Substitutions in an antibody Fv against PqqD

The antibody fragment described here covers a largely helical face of PqqD, the pyrroloquinoline quinone biosynthesis protein of Paracoccus sanguinis, where hydrophobic side chains lie among aspartates. Every structure and binding effect below is a computational prediction, with no measurement behind it.

Target: MVPYLPRGVRLAADPVRDLRVLQAPERALQLDPVGEAILTSLDGRTLDEIVAELAARYDAPEAVILSDVAGFLDDLIARRMVFVRSA

Starting Fv: VH: QVQLVQSGAEVKETGESLNISCKVSGNSLTNGYISWVRQMPGNGLEWMGRILPAESIINYRPSFQGHVTISADKSTSTAYLQWRSLKASDTAMYYCARSRRLLGLNTQSGGWLDIWGQGTMVTVSS VL: EIVMTQSPLTLPVTPGAPASISCRSSQSLLGLTGVNWLDWYLQKPGQSPQLLIYLGSNRYSGVPDRFSGSGSGTDFTLKISRVEAEDVGVYYCMQNYRGYDFGQGTRLEIK

A model of the two together, with the target as the first chain:
Amino acid sequence: MVPYLPRGVRLAADPVRDLRVLQAPERALQLDPVGEAILTSLDGRTLDEIVAELAARYDAPEAVILSDVAGFLDDLIARRMVFVRSA
Amino acid sequence: QVQLVQSGAEVKETGESLNISCKVSGNSLTNGYISWVRQMPGNGLEWMGRILPAESIINYRPSFQGHVTISADKSTSTAYLQWRSLKASDTAMYYCARSRRLLGLNTQSGGWLDIWGQGTMVTVSS
Amino acid sequence: EIVMTQSPLTLPVTPGAPASISCRSSQSLLGLTGVNWLDWYLQKPGQSPQLLIYLGSNRYSGVPDRFSGSGSGTDFTLKISRVEAEDVGVYYCMQNYRGYDFGQGTRLEIK
């Protein structure tokens, strides 16, 4: 499966607060560096490809990365801030 | 290597307070959740609640909310389970257990409990 | 709160024989990303619980390959291909999709 940001949802900066956010039409979600790294990886890659790359980047087991990424994305999909499609 | 070492067994009377501890060796307190799990005599496992110490986020099973307090001290890498007033029904084995998370990542899902403490037996007499 | 129901509650097994334990949840544990948020744990007599299987089917480090997990959604199975004496204890499934809920446990016994 391929997670992606739907139209109207984008990564942005809040220059007043010096924050990174996931901006949607009626709300914004503050991101920590890990959340930003996950969302930056939504560039057409599959979940498995994202997990493999992030595991290498963080020098962490793929299983832990999968749990973190899947849990984070589930929360955002439920909020309709991330969509999924078949590869 | 991460280990969870719990404080020793306790024998108490109803109405007394109690604070039991779970010390994380290897300084990994900031890399996940610490959960508390109760096992009453002859019974199965029951999740009580968890803390994400990196963000000071605490979630309770509703049946335990208000009866126990979960906390952590990052400077000592120790999580705590505390009662203000013990009941006889609090007699049980109490385990702490860890699930790993990337730094700062809080999710509704909890993750598997990969490391468990040795348990703290609490006996409450009337 | 998700109700987790295990069967059987007691499982006597001849040494060397296979064993199978069922776990059913009152709600789907299949996440929106396709992950099943279901673990299996073993509590040997006098010991703390230990993780066997995570995310439905993944063996934890050091767990023998005679243990396998399968299933999806609301219906999950733990299998032991050849039961050994050291496998005696109580097996719990646990959901970790929304909070945590354990099944009531399955006591595996050598007969």
């Amino acid at each position: 499966m391929v997670p992606y940001l739907p139209r109207g949802v984008r990564l942005a900066a809040d220059p007043v607060r010096d924050l990174r956010v996931l901006q949607a039409p009626e709300r914004a979600l503050q991101l920590d560096p890990v959340g930003e790294a996950i969302l930056t990886s939504l560039d057409g890659r599959t979940l498995d490809e994202i997990v493999a790359e992030l595991a290498a980047r963080y020098d962490a087991p793929e299983a832990v990365i999968l749990s973190d990424v899947a849990g984070f994305l589930d929360d955002l999909i439920a909020r309709r801030m991330v969509f999924v499609r078949s590869a | 290597q991460v280990q969870l070492v719990q404080s020793g067994a306790e024998v108490k009377e109803t109405g007394e307070s109690l604070n039991i501890s779970c010390k994380v060796s290897g300084n990994s307190l900031t890399n996940g959740y610490i959960s508390w799990v109760r096992q009453m005599p002859g019974n199965g496992l029951e999740w009580m609640g968890r803390i994400l110490p990196a963000e000071s986020i605490i979630n309770y099973r509703p049946s335990f909310q208000g009866h126990v307090t979960i906390s952590a001290d990052k400077s000592t890498s120790t999580a705590y389970l505390q009662w203000r007033s013990l009941k006889a029904s609090d007699t049980a084995m109490y385990y702490c257990a860890r699930s790993r998370r990337l730094l700062g990542l809080n999710t509704q899902s909890g993750g598997w409990l990969d490391i468990w403490g040795q348990g703290t037996m609490v006996t409450v007499s009337s | 709160e998700i109700v987790m129901t295990q069967s059987p509650l007691t499982l006597p097994v001849t040494p060397g024989a296979p064993a199978s334990i069922s776990c059913r949840s009152s709600q789907s544990l299949l996440g929106l990303t396709g992950v099943n948020w279901l673990d299996w744990y073993l509590q040997k007599p006098g010991q703390s619980p230990q993780l066997l299987i995570y995310l439905g089917s993944n063996r934890y480090s050091g767990v023998p390959d005679r243990f396998s997990g399968s299933g999806s959604g609301t219906d999950f199975t733990l299998k032991i291909s050849r039961v050994e004496a050291e496998d005696v204890g109580v097996y719990y499934c646990m959901q970790n999709y929304r909070g945590y809920d354990f099944g009531q446990g399955t006591r595996l016994e050598i007969k």

Residues are numbered sequentially along each chain, without an antibody numbering scheme. At the start, heavy-chain CDR-H3 reaches the target's Val34, Asp68 and Phe72, while light-chain CDR-L1 surrounds the target's Asp74. Each mutant is compared with the parent sequence, meaning the best design so far.

Per the model, heavy-chain Leu102→Lys/Leu103→Arg moves binding downward. In CDR-H3, Leu102 rests on the target's Val34 and hydrogen-bonds through its backbone to Asp68, and lysine keeps neither contact. Arg103 does settle against both target residues, but heavy-chain Arg101 loses its salt bridge to Asp68 as Arg100 gains one. Added positive charge apparently cannot make up for the disturbance, and the parent stays.

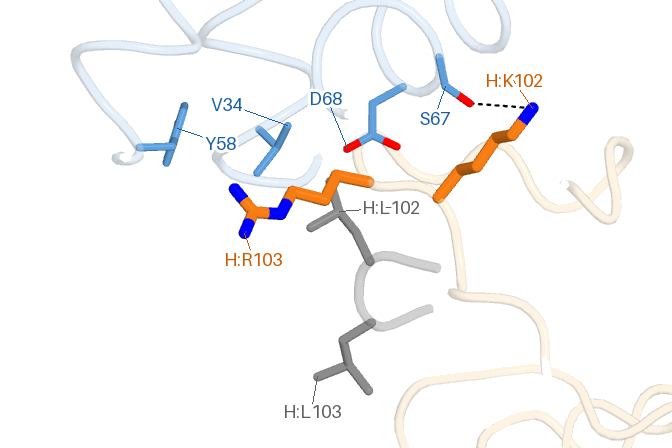
Heavy-chain Leu102→Lys/Leu103→Arg near target Val34 and Asp68, with the old binder laid onto the new pose, old side chains gray, new ones orange and target residues blue. The close-ups each come from a single predicted structure, whose polar contacts are dashed; the text follows the consensus of the predictions, so the two can differ.

As I read the prediction, heavy-chain Thr107→Tyr/Ser109→Ala is a gain for binding. Tyrosine keeps threonine's contacts with the target's Gly71 and Phe72 and extends to Asp75, while position 109 only grazes the surface either way. Heavy-chain Leu103, Gly104 and Leu105 also gain contacts. A broad ring plausibly suits the flat patch over a glycine, though the substitutions are not tested separately. Both are carried forward.

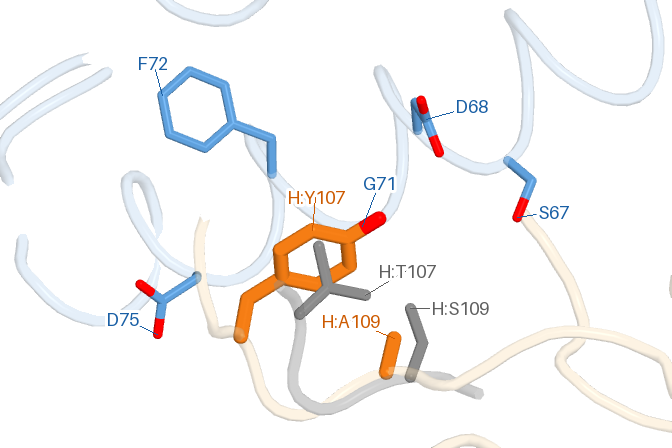
Heavy-chain Thr107→Tyr/Ser109→Ala beside target Gly71, Phe72 and Asp75.

Heavy-chain Leu102→Gly/Tyr107→Trp with light-chain Tyr54→Asn/Arg98→Lys is predicted to be unfavorable for binding. Glycine gives up leucine's contacts with the target's Val34, Tyr58 and Ile65, and tryptophan finds no stable seat. In the light chain, framework position 54 lets go of target Ala63, and CDR-L3 position 98 loses its salt bridge to target Asp74. Any of these losses could contribute, and none of the changes is kept.

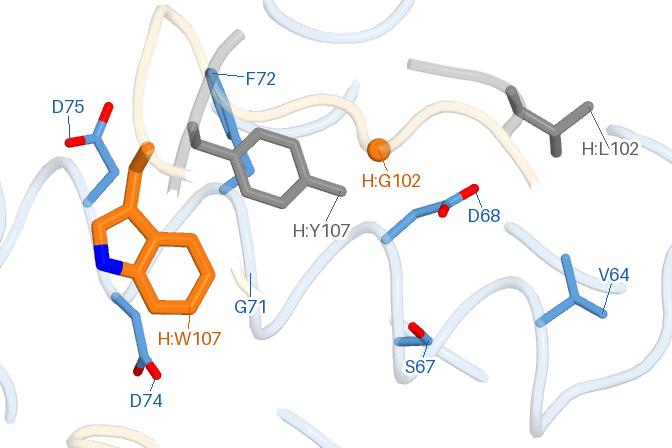
Heavy-chain Leu102→Gly/Tyr107→Trp with target Asp68, Gly71 and Phe72.

The heavy-chain Arg100→Ser/Leu105→Arg mutant falls far short of the parent sequence in modelled binding. Serine hardly reaches the target's Val64, where arginine had rested. Arg105 leaves the target's Leu31, Asp32 and Phe72 for Gln30, suggesting that a charged group is a poor replacement for leucine on this mostly greasy patch. The parent is retained.

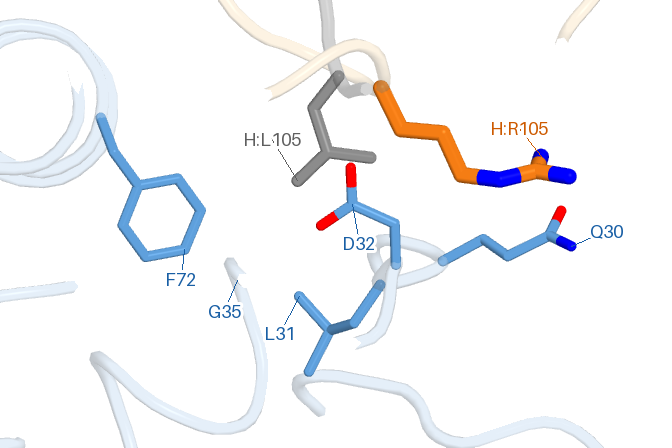
Heavy-chain Leu105→Arg among target Gln30, Leu31, Asp32 and Phe72.

Next is the binder carrying heavy-chain Gln108→Thr, which roughly matches the parent sequence in predicted binding. Glutamine has no lasting contact in this parent, whereas threonine hydrogen-bonds to the target's Asp75 through backbone and side chain. Heavy-chain Tyr107 meanwhile slips off Asp75, perhaps cancelling the benefit. Glutamine stays.

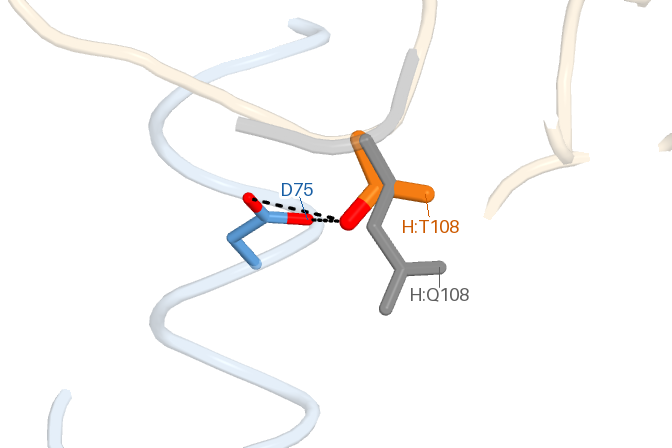
Heavy-chain Gln108→Thr beside target Asp75.

With heavy-chain Arg101→Thr/Leu105→Ile and light-chain Leu55→Tyr/Tyr97→Ser, computed recognition of the target is poorer. Thr101 reduces a salt bridge with the target's Asp68 to a hydrogen bond, Ile105 trades target Phe72 for Gln30, and Ser97 abandons target Asp74. Tyr55, in CDR-L2, adds hydrogen bonds to the target backbone at Ala63 and Ser67, but these seem not to cover the losses. The set is dropped.

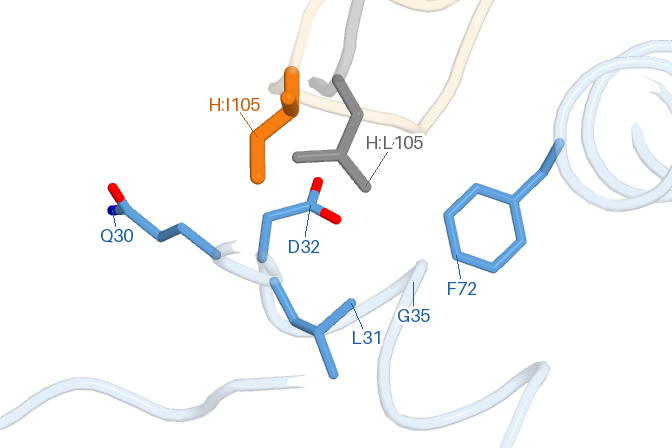
Heavy-chain Leu105→Ile near target Gln30, Leu31 and Phe72.

In the model, heavy-chain Arg101→Lys with light-chain Trp37→Leu sends binding sharply downward. Lysine preserves the salt bridge to the target's Asp68, so suspicion falls on CDR-L1. There tryptophan lies across the target's Ser67, Ala70 and Gly71, while leucine only brushes Ser67. Such small residues leave a shallow surface that probably needs a large ring to cover it. The parent stands.

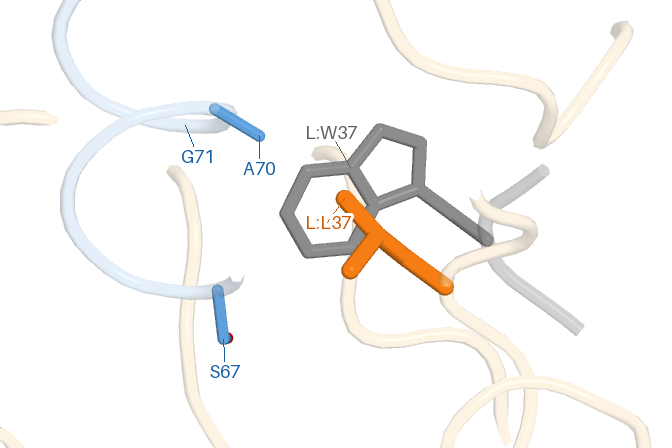
Light-chain Trp37→Leu over target Ser67, Ala70 and Gly71.

I read heavy-chain Asn31→Ser/Arg100→Ser/Asn106→Arg with light-chain Leu32→Asn as a predicted gain for binding. The heavy-chain replacements make little or no contact. Light-chain Asn32 keeps the backbone hydrogen bond to the target's Asp74 and adds bonds to that residue's side chain and backbone, while still touching Ile77. This polar fit is the likeliest explanation, though it is not isolated. The presence of Ser100 here also suggests that Arg105 drove the earlier loss. All four substitutions join the parent sequence.

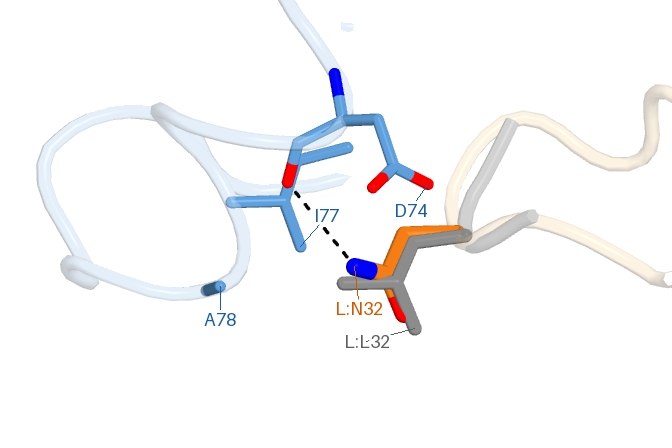
Light-chain Leu32→Asn beside target Asp74, Ile77 and Ala78.

Heavy-chain Ser100→Gln/Leu103→Phe with light-chain Asn32→Asp/Arg98→Phe is strongly unfavorable for predicted binding. The model cannot place this mutant reliably, so only the parent's contacts offer clues. Asp32 would bring negative charge to the target's Asp74 just as the Arg98 salt bridge is removed, and Phe103 might crowd leucine's place against target Val34 and Phe72. The mutant is discarded.

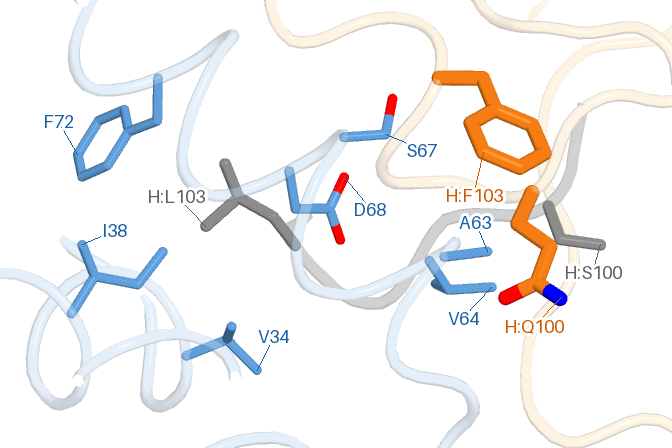
Heavy-chain Ser100→Gln/Leu103→Phe laid onto the earlier design's pose, near target Val34, Val64 and Phe72.

The heavy-chain Trp112→Pro mutant outperforms the parent sequence in computed binding. Proline gives up tryptophan's contacts with the target's Ala63 and Val64, so its own contacts do not explain the gain. The light chain shifts its hold: Thr33 and Trp37 now hydrogen-bond to target Asp74 in place of Tyr97 and Arg98, and Tyr54 reaches target Glu62. Proline may stiffen CDR-H3, or losing the bulky ring may let the Fv settle differently. It is carried forward.

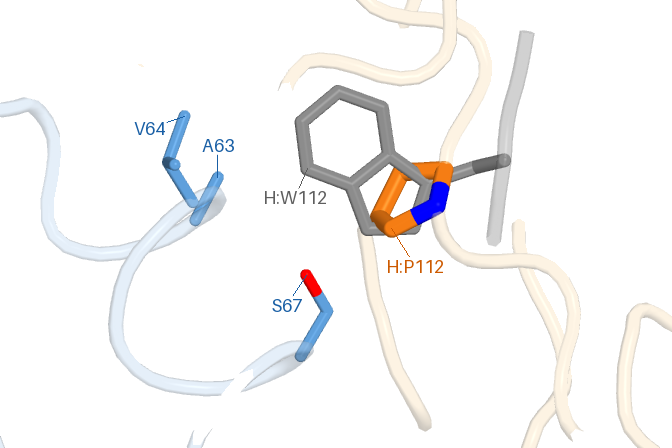
Heavy-chain Trp112→Pro near target Ala63, Val64 and Ser67.

Here the binder carries heavy-chain Leu102→Ile and is expected to bind about as well as the parent sequence. Isoleucine preserves the contacts with the target's Val34 and Tyr58 and the backbone bond to Asp68, and also touches Ile65. Either branched hydrophobic side chain seems to serve, and leucine remains.

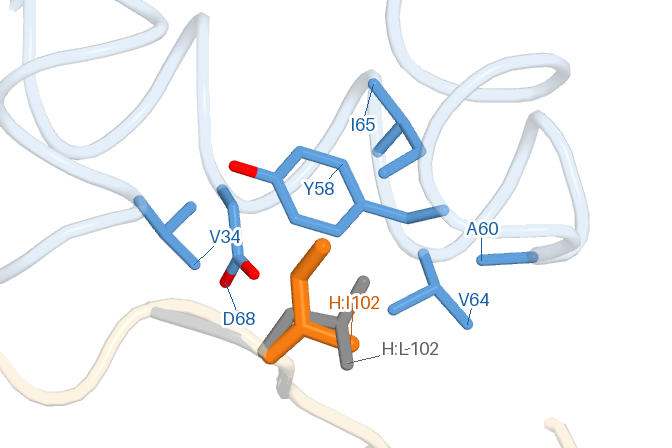
Heavy-chain Leu102→Ile among target Val34, Tyr58, Ile65 and Asp68.

In the heavy-chain Leu103→Pro/Gly111→Val mutant, modelled recognition of the target is poorer. Leu103 nestles against the target's Val34, Asp68 and Phe72 and forms a backbone hydrogen bond to Asp68. Proline has neither the reach nor an amide hydrogen to donate, and neighboring heavy-chain Gly104 loses its bond to target Asp32. Val111 only skims the surface, so position 103 is the likelier cause. Neither is kept.

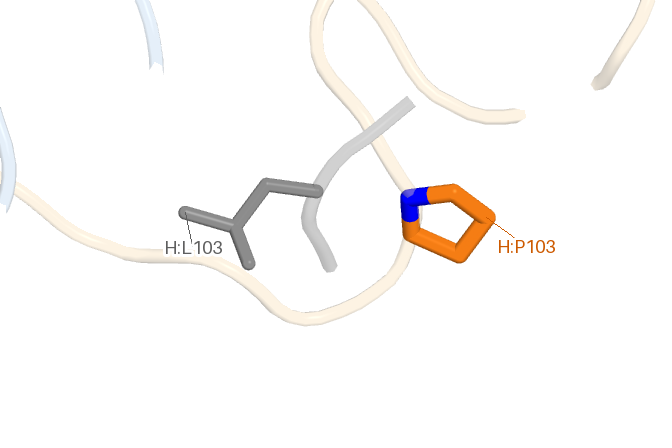
Heavy-chain Leu103→Pro, with the old binder laid onto the new pose and no target residue close enough to be drawn.

Per the model, heavy-chain Ser100→His/Leu105→Glu/Gln108→His with light-chain Gly31→Arg moves binding far downward. His100 still touches the target's Val64, and Arg31 gains a salt bridge to target Asp74, but His108 loses the backbone bond to target Asp75. Glu105 forfeits the target's Leu31 and Phe72 and sits near Asp32, where like charges probably repel. The parent is unchanged.

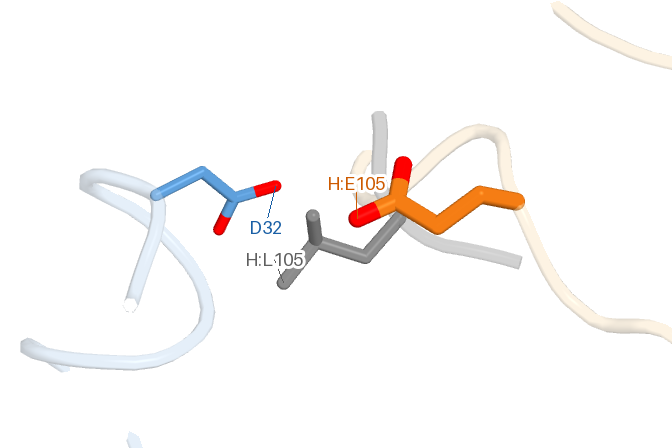
Heavy-chain Leu105→Glu near target Asp32, with the old binder laid onto the new pose.

To my eye, heavy-chain Gly111→Leu with light-chain Asn32→Arg makes little difference to predicted binding. Leu111 leans on the target's Ser67, and Arg32 forms a salt bridge with target Asp74 and reaches Ala78. However, light-chain Thr33 and Trp37 lose their hydrogen bonds to Asp74 while Tyr97 gains one. The aspartate appears simply to exchange partners, and the parent stays.

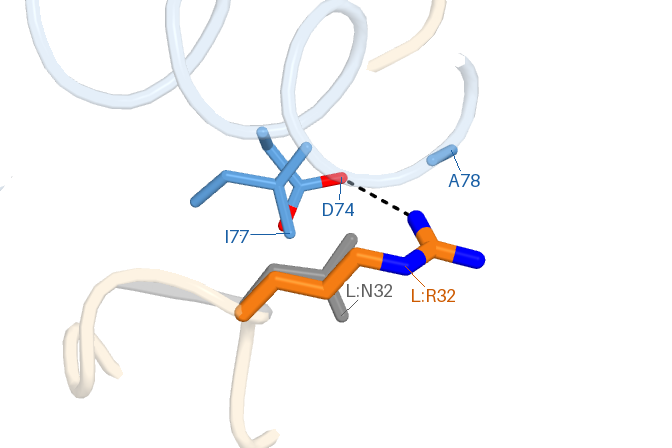
Light-chain Asn32→Arg beside target Asp74, Ile77 and Ala78.

Heavy-chain Leu103→Glu/Gly104→Leu/Tyr107→Phe/Gly111→Gln is predicted to be very unfavorable for binding. No dependable pose emerges, so the reasons are conjecture. Glu103 would put an acid beside the target's Asp68, Leu104 could strain the turn that bonds to target Asp32, and Phe107 lacks the hydroxyl with which tyrosine now bonds to target Asp68 and the Ser67 backbone. None is adopted.

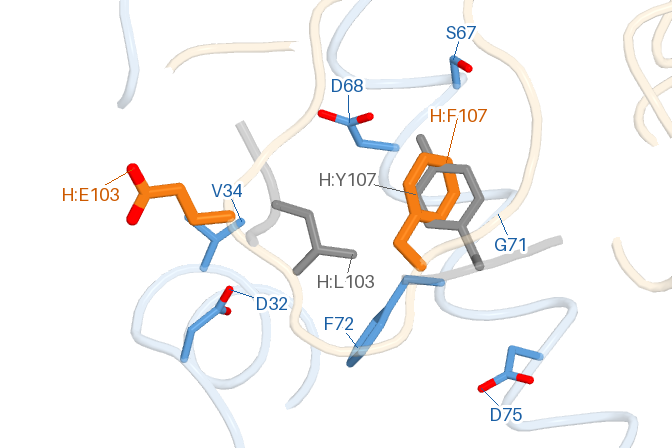
Heavy-chain Leu103→Glu/Tyr107→Phe with target Val34, Ser67, Asp68 and Phe72.

The best design overall carries heavy-chain Asn31→Ser/Arg100→Ser/Asn106→Arg/Thr107→Tyr/Ser109→Ala/Trp112→Pro and light-chain Leu32→Asn. It is predicted to bind far better than the start, with a confidently modelled interface.

Final Fv: VH: QVQLVQSGAEVKETGESLNISCKVSGNSLTSGYISWVRQMPGNGLEWMGRILPAESIINYRPSFQGHVTISADKSTSTAYLQWRSLKASDTAMYYCARSSRLLGLRYQAGGPLDIWGQGTMVTVSS VL: EIVMTQSPLTLPVTPGAPASISCRSSQSLLGNTGVNWLDWYLQKPGQSPQLLIYLGSNRYSGVPDRFSGSGSGTDFTLKISRVEAEDVGVYYCMQNYRGYDFGQGTRLEIK

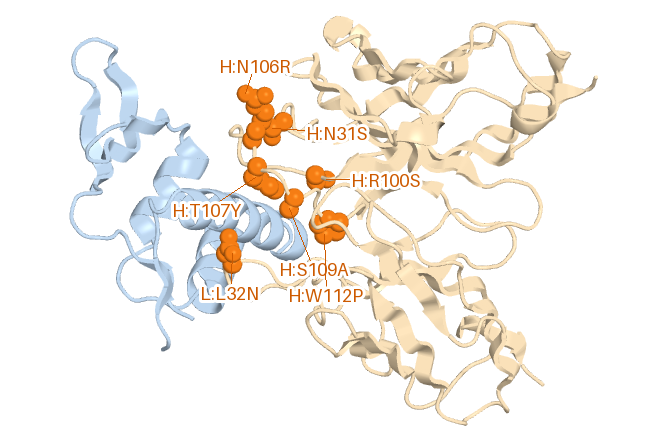
The whole final complex, with the target pale blue, the binder pale orange and side chains that differ from the start as orange spheres.

On the target's Leu31, Val34, Tyr58 and Phe72 patch, the predictions favor aliphatic side chains: leucine or isoleucine at heavy-chain 102 and leucine at 103 and 105, with backbone bonds to target Asp32 and Asp68 intact. Over the small residues around target Gly71 they favor rings, namely heavy-chain Tyr107 and light-chain Trp37. Target Asp74 is well served by hydrogen-bond donors from light-chain 32, 33 and 37, with asparagine or arginine at 32. Heavy-chain 112 does better as proline than as tryptophan, the only gain traced to a single substitution.

The predictions disfavor mutants that put charge at heavy-chain 102, 103 or 105, shrink light-chain Trp37, or bring acids near the target's aspartates, although each such change came with others. A new salt bridge or hydrogen bond appears to add little when it displaces an existing contact.